The target is phosphohistidine phosphatase from Campylobacter: MKKIYFIRHAKAAQKDYENDFERDLNERGKKDLALMCDRLKKHKVRVDTIFSSPAKRCAKTANKMADAVKFKGKIEFVDMFYEASVSDMLEFIRELDDKLNSVFIVSHNDTITEICELLSDAAIGNIPTCGIFCIEFESPFKNIKEHENRALFFDYPKKHKKD

The starting binder is a nanobody, numbered sequentially along its chain: EVQLLESGGGEVQPGGSLRLSCAASGFTSDTISMSWYRQAPGKQREWVSVIKNEGDTYYAESVKGRFTISRDNAKNTLYLQMSSLRAEDTAVYYCVRRVSTIDFGVTYFEDYWGQGTLVTVKP

Predicted structure:
């Protein structure tokens, strides 16, 4: 069984950055990321490799989640993720080492939502910031098919006061 | 009680046609997709086709152009129209309904499976 965890970066600041690549997580994003990391810990999620866009918001999300799941390796930053199309992402997935069984992909909308809807047997509409969508399949990565991969869960931050 | 009941299986000659039906009852959760799977003797279960909640349909390459999935939401029934049947289509066909539930903001996905209906394409 192979699993791909598709992760949209946590919420980033929307103003006062001249460089989109360097947009950092805002306070909401940091809070949401801590919550989602706790959920990853509680479910004892294991991962063989983490791939992330190098954009600051993705890198920070990936690093925090790596700590949460006790990932011991190095996060693989994939420059192409920053502006990937759905077909670029699919090609990337099909080229993954078949010795991997569980991977995180930390990236951006709209592509992260679009690849999830292309591959999974579920229609989910949109992945919110810091959302996690997991698919499962038996084929090698190079043979991954469209629309038949089993959606396992979809989790994202709840937006209520934490008093 | 949630139930899925397949019908319409039987014996057919090569090149023949069959229409499978799957009647659903007892569902209170949101349906996200309905699918057909099949399992030939001694083989693993394989995906055949899906109709997603928005109405889009997709097929395994081995059945594309020969099988048509459809649904009647008023009757809560899923269909599989099979034509140009071949010996390799011989299998038990299962109806599967994928549903979502929300528990504390988390969407979980659940499967409900029918008992299966046998399709035999004679050599």
């Amino acid at each position: 069984m192979k699993k791909i965890y598709f992760i949209r970066h946590a919420k980033a600041a929307q103003k006062d950055y001249e460089n989109d690549f360097e947009r950092d997580l805002n306070e909401r994003g940091k809070k949401d990321l801590a919550l989602m990391c706790d959920r990853l810990k509680k479910h004892k999620v294991r991962v063989d490799t983490i791939f992330s866009s190098p954009a600051k918001r993705c890198a920070k999300t990936a690093n925090k989640m790596a700590d949460a799941v006790k990932f011991k390796g190095k996060i693989e930053f994939v420059d192409m993720f920053y502006e990937a199309s759905v077909s670029d992402m699919l090609e990337f997935i099909r080229e993954l080492d078949d010795k991997l069984n569980s991977v995180f992909i930390v990236s951006h909308n709209d592509t992260i939502t679009e690849i999830c809807e292309l591959l999974s047997d579920a229609a989910i509409g949109n992945i919110p910031t810091c959302g996690i969508f997991c698919i499962e399949f038996e084929s090698p990565f190079k043979n991954i098919k469209e629309h038949e991969n089993r959606a396992l869960f979809f989790d994202y931050p709840k937006k209520h006061k934490k008093d | 009680e949630v139930q899925l009941l397949e019908s319409g299986g039987g014996e057919v000659q090569p090149g023949g046609s069959l229409r499978l039906s799957c009647a659903a009852s007892g569902f209170t959760s949101d349906t996200i997709s309905m699918s057909w799977y099949r399992q030939a003797p001694g083989k693993q279960r394989e995906w055949v086709s899906v109709i997603k909640n928005e109405g889009d349909t997709y097929y395994a390459e081995s059945v594309k152009g020969r099988f048509t999935i459809s649904r009647d939401n008023a009757k809560n029934t899923l269909y599989l129209q099979m034509s140009s049947l071949r010996a390799e289509d011989t299998a038990v066909y299962y109806c599967v309904r994928r549903v979502s539930t929300i528990d504390f903001g988390v969407t979980y996905f659940e499967d409900y499976w029918g008992q299966g209906t046998l399709v035999t394409v004679k050599p």

Every structure and every effect on binding described here is computed rather than measured, and reflects how a structure prediction model judged the interface.

What happens when the binder's CDR3 loop changes from V to Y at position 106?

Predicted affinity falls, so the starting design remains the running best. V106 rests against the target's D155, whereas with tyrosine the model cannot place the binder with confidence. A rigid aromatic ring may fit poorly here, though that is only an inference without a reliable pose.

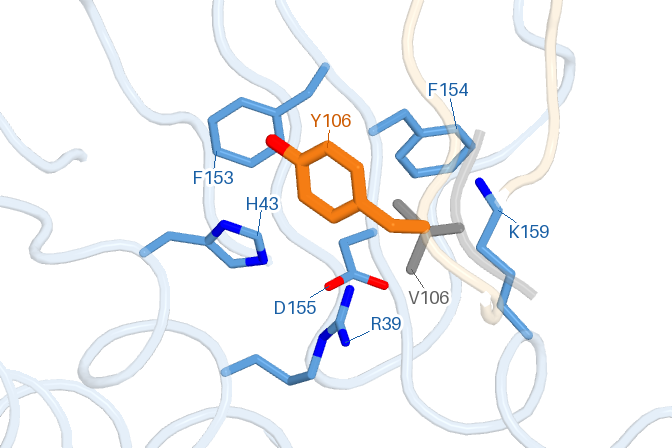
V to Y at position 106, with the old side chain in gray, the new one in orange and target residues, including R39, H43 and D155, in blue. The close-ups each come from a single predicted structure, whose polar contacts are dashed; the text goes by what most predictions agree on, which may be fewer bonds.

Further along CDR3, what is the effect of F to I at position 109?

The variant is predicted to bind far more weakly. F109 lies against the target's F133 and the strand running from A151 to F154, a largely hydrophobic patch. Isoleucine yields no dependable pose. It is hydrophobic too, but probably lacks the reach and flat face needed to cover this surface.

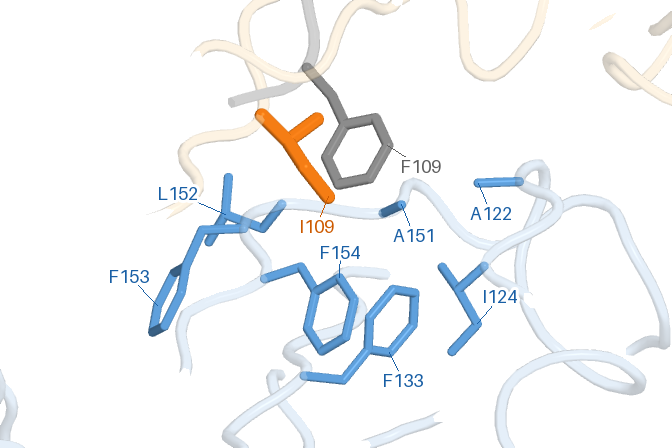
F to I at position 109, with target residues including F133, L152 and F154.

How does the binder fare with S to D at position 33 in CDR1, together with D to S at position 111 in CDR3?

By the model, it is much less likely to bind. In the running best, S33 hydrogen-bonds to the backbone of the target's D121, and D111 forms a salt bridge with the target's R150. One substitution would bring a negative charge near an aspartate, and the other removes a charge pair. Either could be responsible, and the variant's pose is too uncertain to tell.

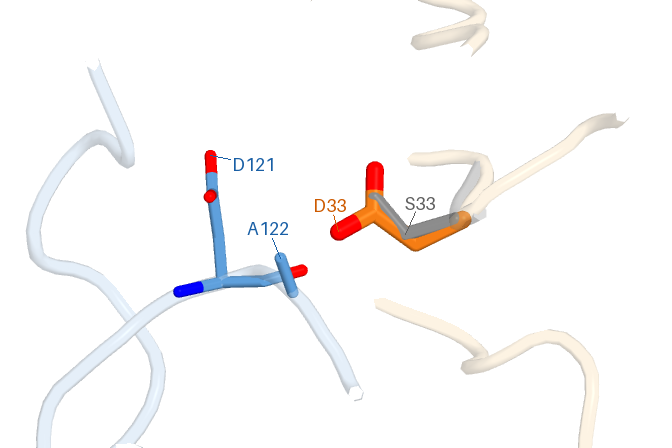
S to D at position 33 beside the target's D121 and A122, with the variant laid onto the earlier pose.

What does Y to N at position 58, in CDR2, do?

It is predicted to weaken binding greatly. Y58 sits against the target's H147, and with asparagine the model finds no convincing arrangement. A short amide probably cannot replace the broad surface that an aromatic ring offers a histidine.

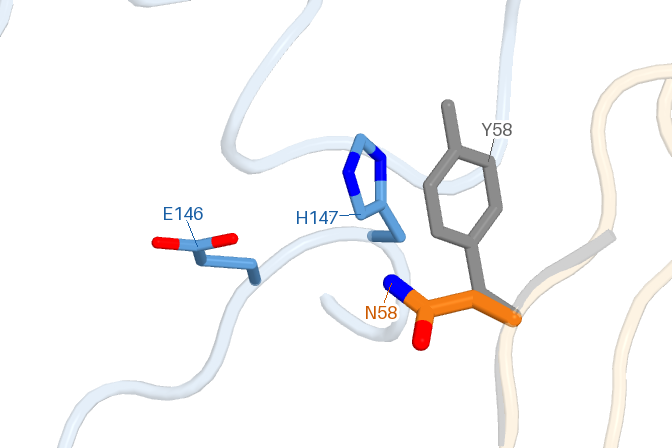
Y to N at position 58 near the target's E146 and H147, with the variant laid onto the earlier pose.

Suppose the substitution is instead Y to L at position 58, paired with V to D at position 106. What follows?

Predicted affinity falls sharply, and the binder's placement becomes unreliable. Leucine offers no ring to the target's H147, while aspartate would put a like charge where valine touched the target's D155. Both are plausible costs, but the pairing does not separate them.

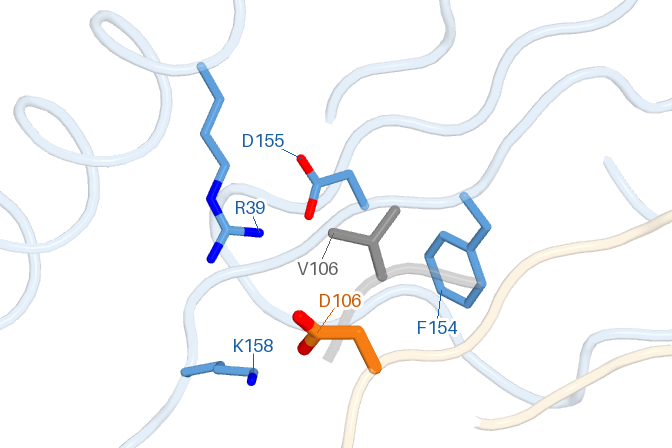
V to D at position 106 near the target's R39, F154 and D155, with the variant laid onto the earlier pose.

How does F to N at position 104, in CDR3, compare with the running best?

Predicted affinity is about the same, and the substitution is not kept. F104 only grazes the target's R39, and asparagine merely brushes R39 and H160. Elsewhere, the binder's R98 gains packing against the target's D121, with no evident benefit. The ring at 104 seems to contribute little in this design.

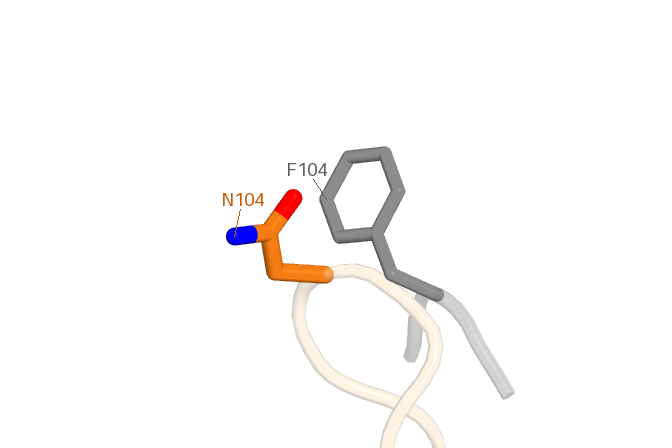
F to N at position 104, with the old binder laid onto the new pose.

And what about F to Y at position 104?

Predicted binding again holds steady, so the running best stays. Like asparagine, tyrosine makes only glancing contact with the target's R39 and H160. That a small amide and a large ring do equally well suggests a side chain at the edge of the interface.

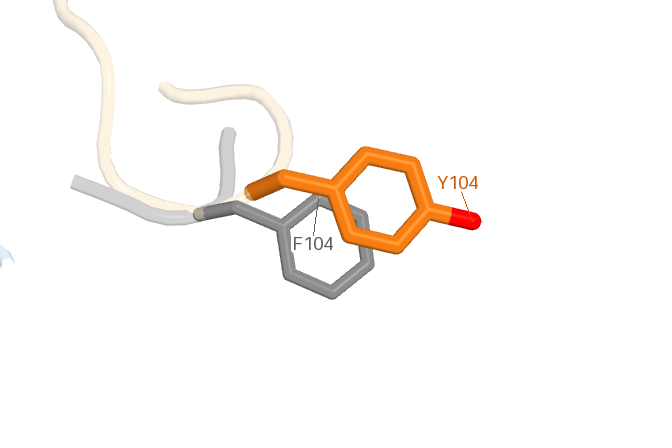
F to Y at position 104, with the old binder laid onto the new pose.

What comes of combining D to S at position 30, in CDR1, with Y to N at position 58?

The model rates this variant far less likely to bind and gives it no trustworthy pose. D30 has no consistent contact with the target, while Y58 meets the target's H147. The substitution at 58 caused a large drop alone and could account for this one, which serine at 30 fails to rescue.

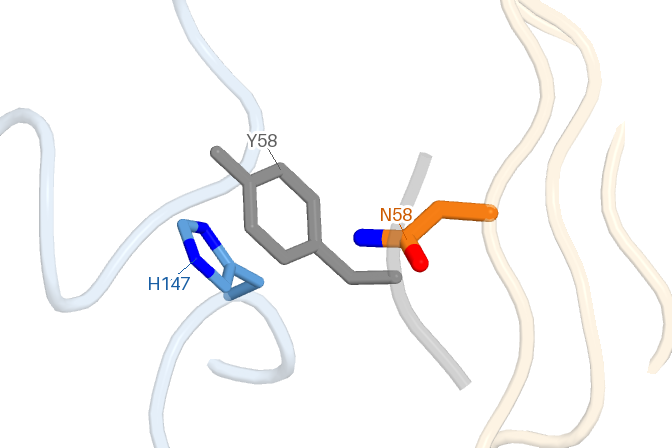
Y to N at position 58, beside the target's H147.

What if Y to N at position 58 comes with F to D at position 104?

Binding is predicted to be much weaker, and the pose is uncertain. Aspartate might in principle attract the target's R39, which F104 skims, but any such gain falls short. Losing the ring against the target's H147 is again a sufficient explanation, leaving the aspartate's own effect unknown.

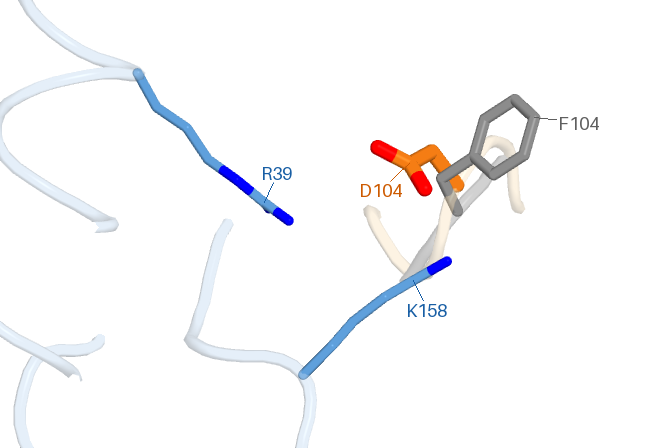
F to D at position 104 near the target's R39 and K158, with the variant laid onto the earlier pose.

How does the design respond to V to H at position 50, in CDR2?

Its predicted affinity falls steeply. V50 makes only faint contact with the target's H147, and the histidine variant cannot be placed reliably, so the contacts do not explain the size of the loss. Perhaps a larger, polar ring crowds the binder's surface around that target residue.

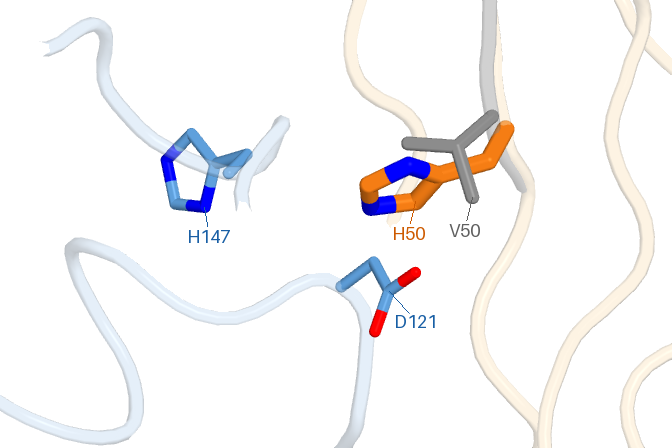
V to H at position 50, with the target's D121 and H147.

In CDR1, what is the result of I to N at position 32?

The variant is predicted to bind more weakly, leaving the starting design as the running best. I32 makes a nonpolar contact with the target's A122, while asparagine gives no settled pose. An amide is probably a poor partner for alanine's methyl group, which cannot replace the hydrogen bonds that water supplies.

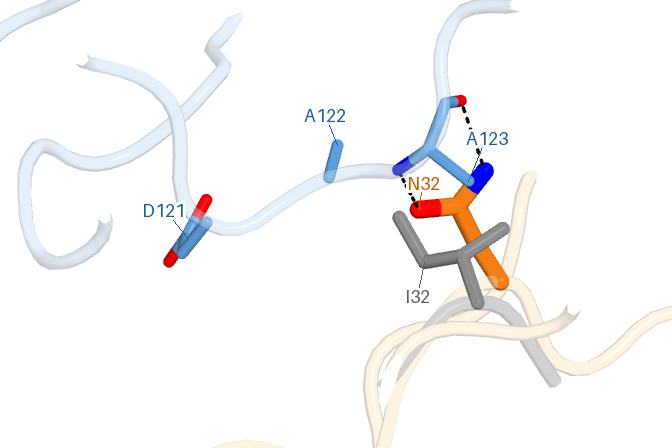
I to N at position 32, with the target's D121, A122 and A123.

Back in CDR3, what does V to T at position 106 do?

Predicted affinity rises, and this variant becomes the running best. Threonine keeps valine's contact with the target's D155, adds hydrogen bonds to R39 and D155, and packs against H43 and F153. The binder's R98 also gains packing against the target's D121. Threonine has nearly valine's shape, with a hydroxyl replacing one methyl, so it probably fits the same space while better satisfying its charged neighbors.

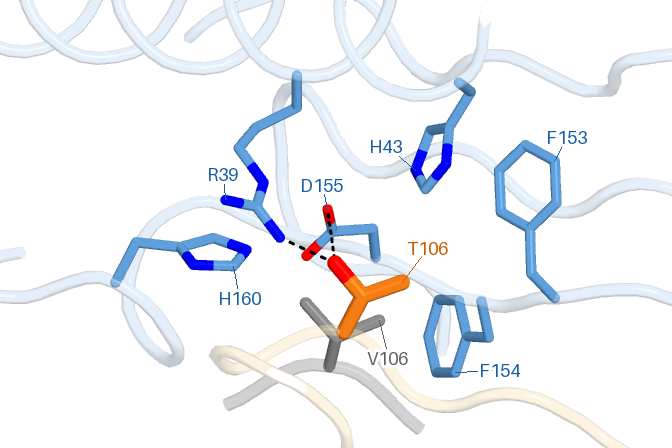
V to T at position 106, with target residues including R39, H43, F153 and D155.

With T106 in place, how does E to N at position 54, in CDR2, turn out?

It is predicted to strengthen binding, and joins T106 in the running best. Glutamate hardly reaches the target's A123, whereas asparagine settles against it. A shorter, neutral side chain is likely easier to tuck beside alanine than a charged one that needs to stay hydrated.

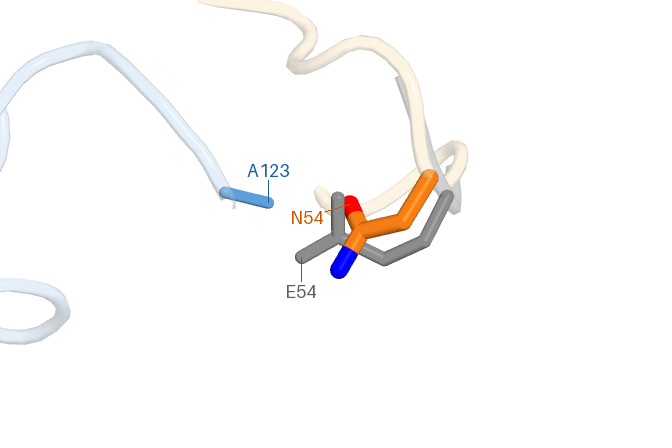
E to N at position 54, beside the target's A123.

What does Y to N at position 58 do in a binder carrying N54 and T106?

Predicted affinity falls a long way, and the substitution is dropped. Y58 still leans on the target's H147 in the running best, and replacing it again leaves the pose in doubt. The gains elsewhere apparently do not make this ring dispensable.

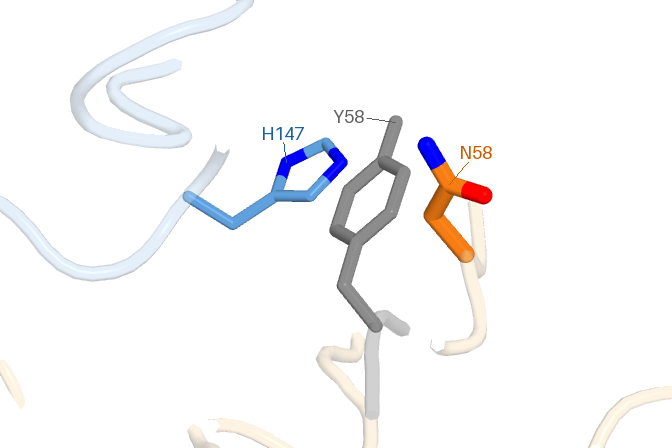
Y to N at position 58, shown with the target's H147.

What happens with the neighboring substitutions T to R at position 106 and T to L at position 107?

The variant is predicted to bind more tightly and becomes the running best. Just before this change, T106 hydrogen-bonds to the target's H43 and D155. Arginine gives up those bonds but keeps the packing against H43, F153 and D155. Its charge may suit the aspartate, although no salt bridge is modelled. L107 retains threonine's backbone hydrogen bond with the target's F154 and adds packing against F154 and H160.

Nearby, the binder's F104 now rests on the target's H43, and the binder's Y108 trades a hydrogen bond to H43 and contact with F153 for packing against the target's L152. Better packing along the loop may outweigh the lost hydrogen bonds, but neither substitution can be credited alone.

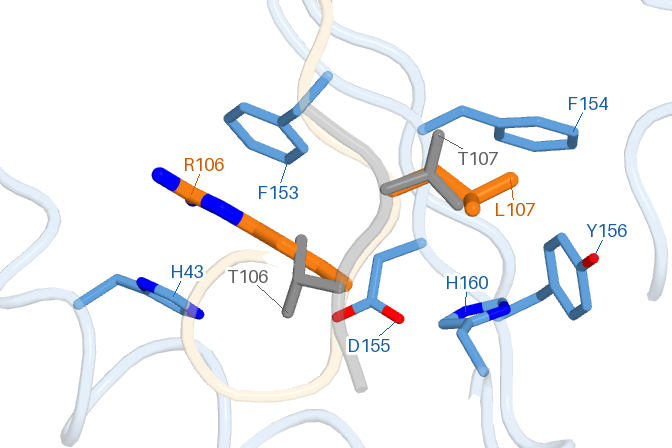
T to R at position 106 and T to L at position 107, with target residues including H43, F154, D155 and H160.

The best design overall carries N54, R106 and L107, and has a confidently modelled interface. It is predicted to bind far more tightly than the start: EVQLLESGGGEVQPGGSLRLSCAASGFTSDTISMSWYRQAPGKQREWVSVIKNNGDTYYAESVKGRFTISRDNAKNTLYLQMSSLRAEDTAVYYCVRRVSTIDFGRLYFEDYWGQGTLVTVKP

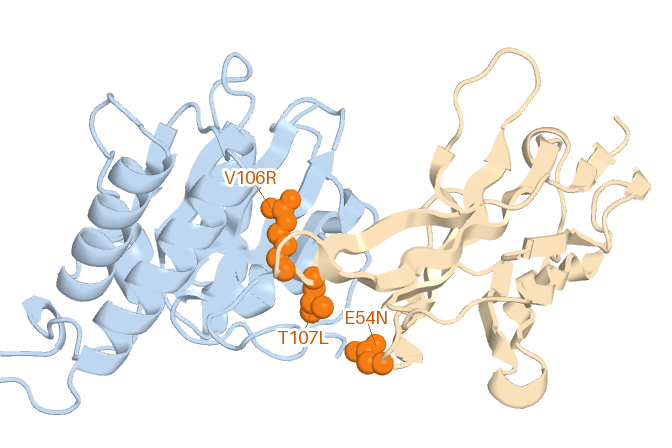
The whole final complex, with the target in pale blue, the binder in pale orange and side chains that differ from the start as orange spheres.

The predictions favor a binder whose CDR3 lies along the target's strand from R150 to D155, with backbone hydrogen bonds from binder positions 107 and 109. Two aromatic side chains appear to carry the interface: F109 on the target's hydrophobic patch and Y58 on its H147. Around them, the favored binder residues are nonpolar at 32, compact at 50 and neutral at 54. Position 106 does well with threonine, and better with arginine when leucine accompanies it at 107. Position 104 tolerates asparagine or tyrosine, at least in the starting design.

The best design also keeps polar contacts that were not tested individually. The binder's R98 and D111 form salt bridges with the target's D121 and R150, respectively, and its S33 and K52 hydrogen-bond to the target's backbone.

The predictions argue against removing the ring at binder position 58 or 109, and against asparagine at 32, histidine at 50 or tyrosine at 106. Aspartate at 33 or 106, close to the target's own aspartates, is also suspect, though each was tried only alongside another substitution.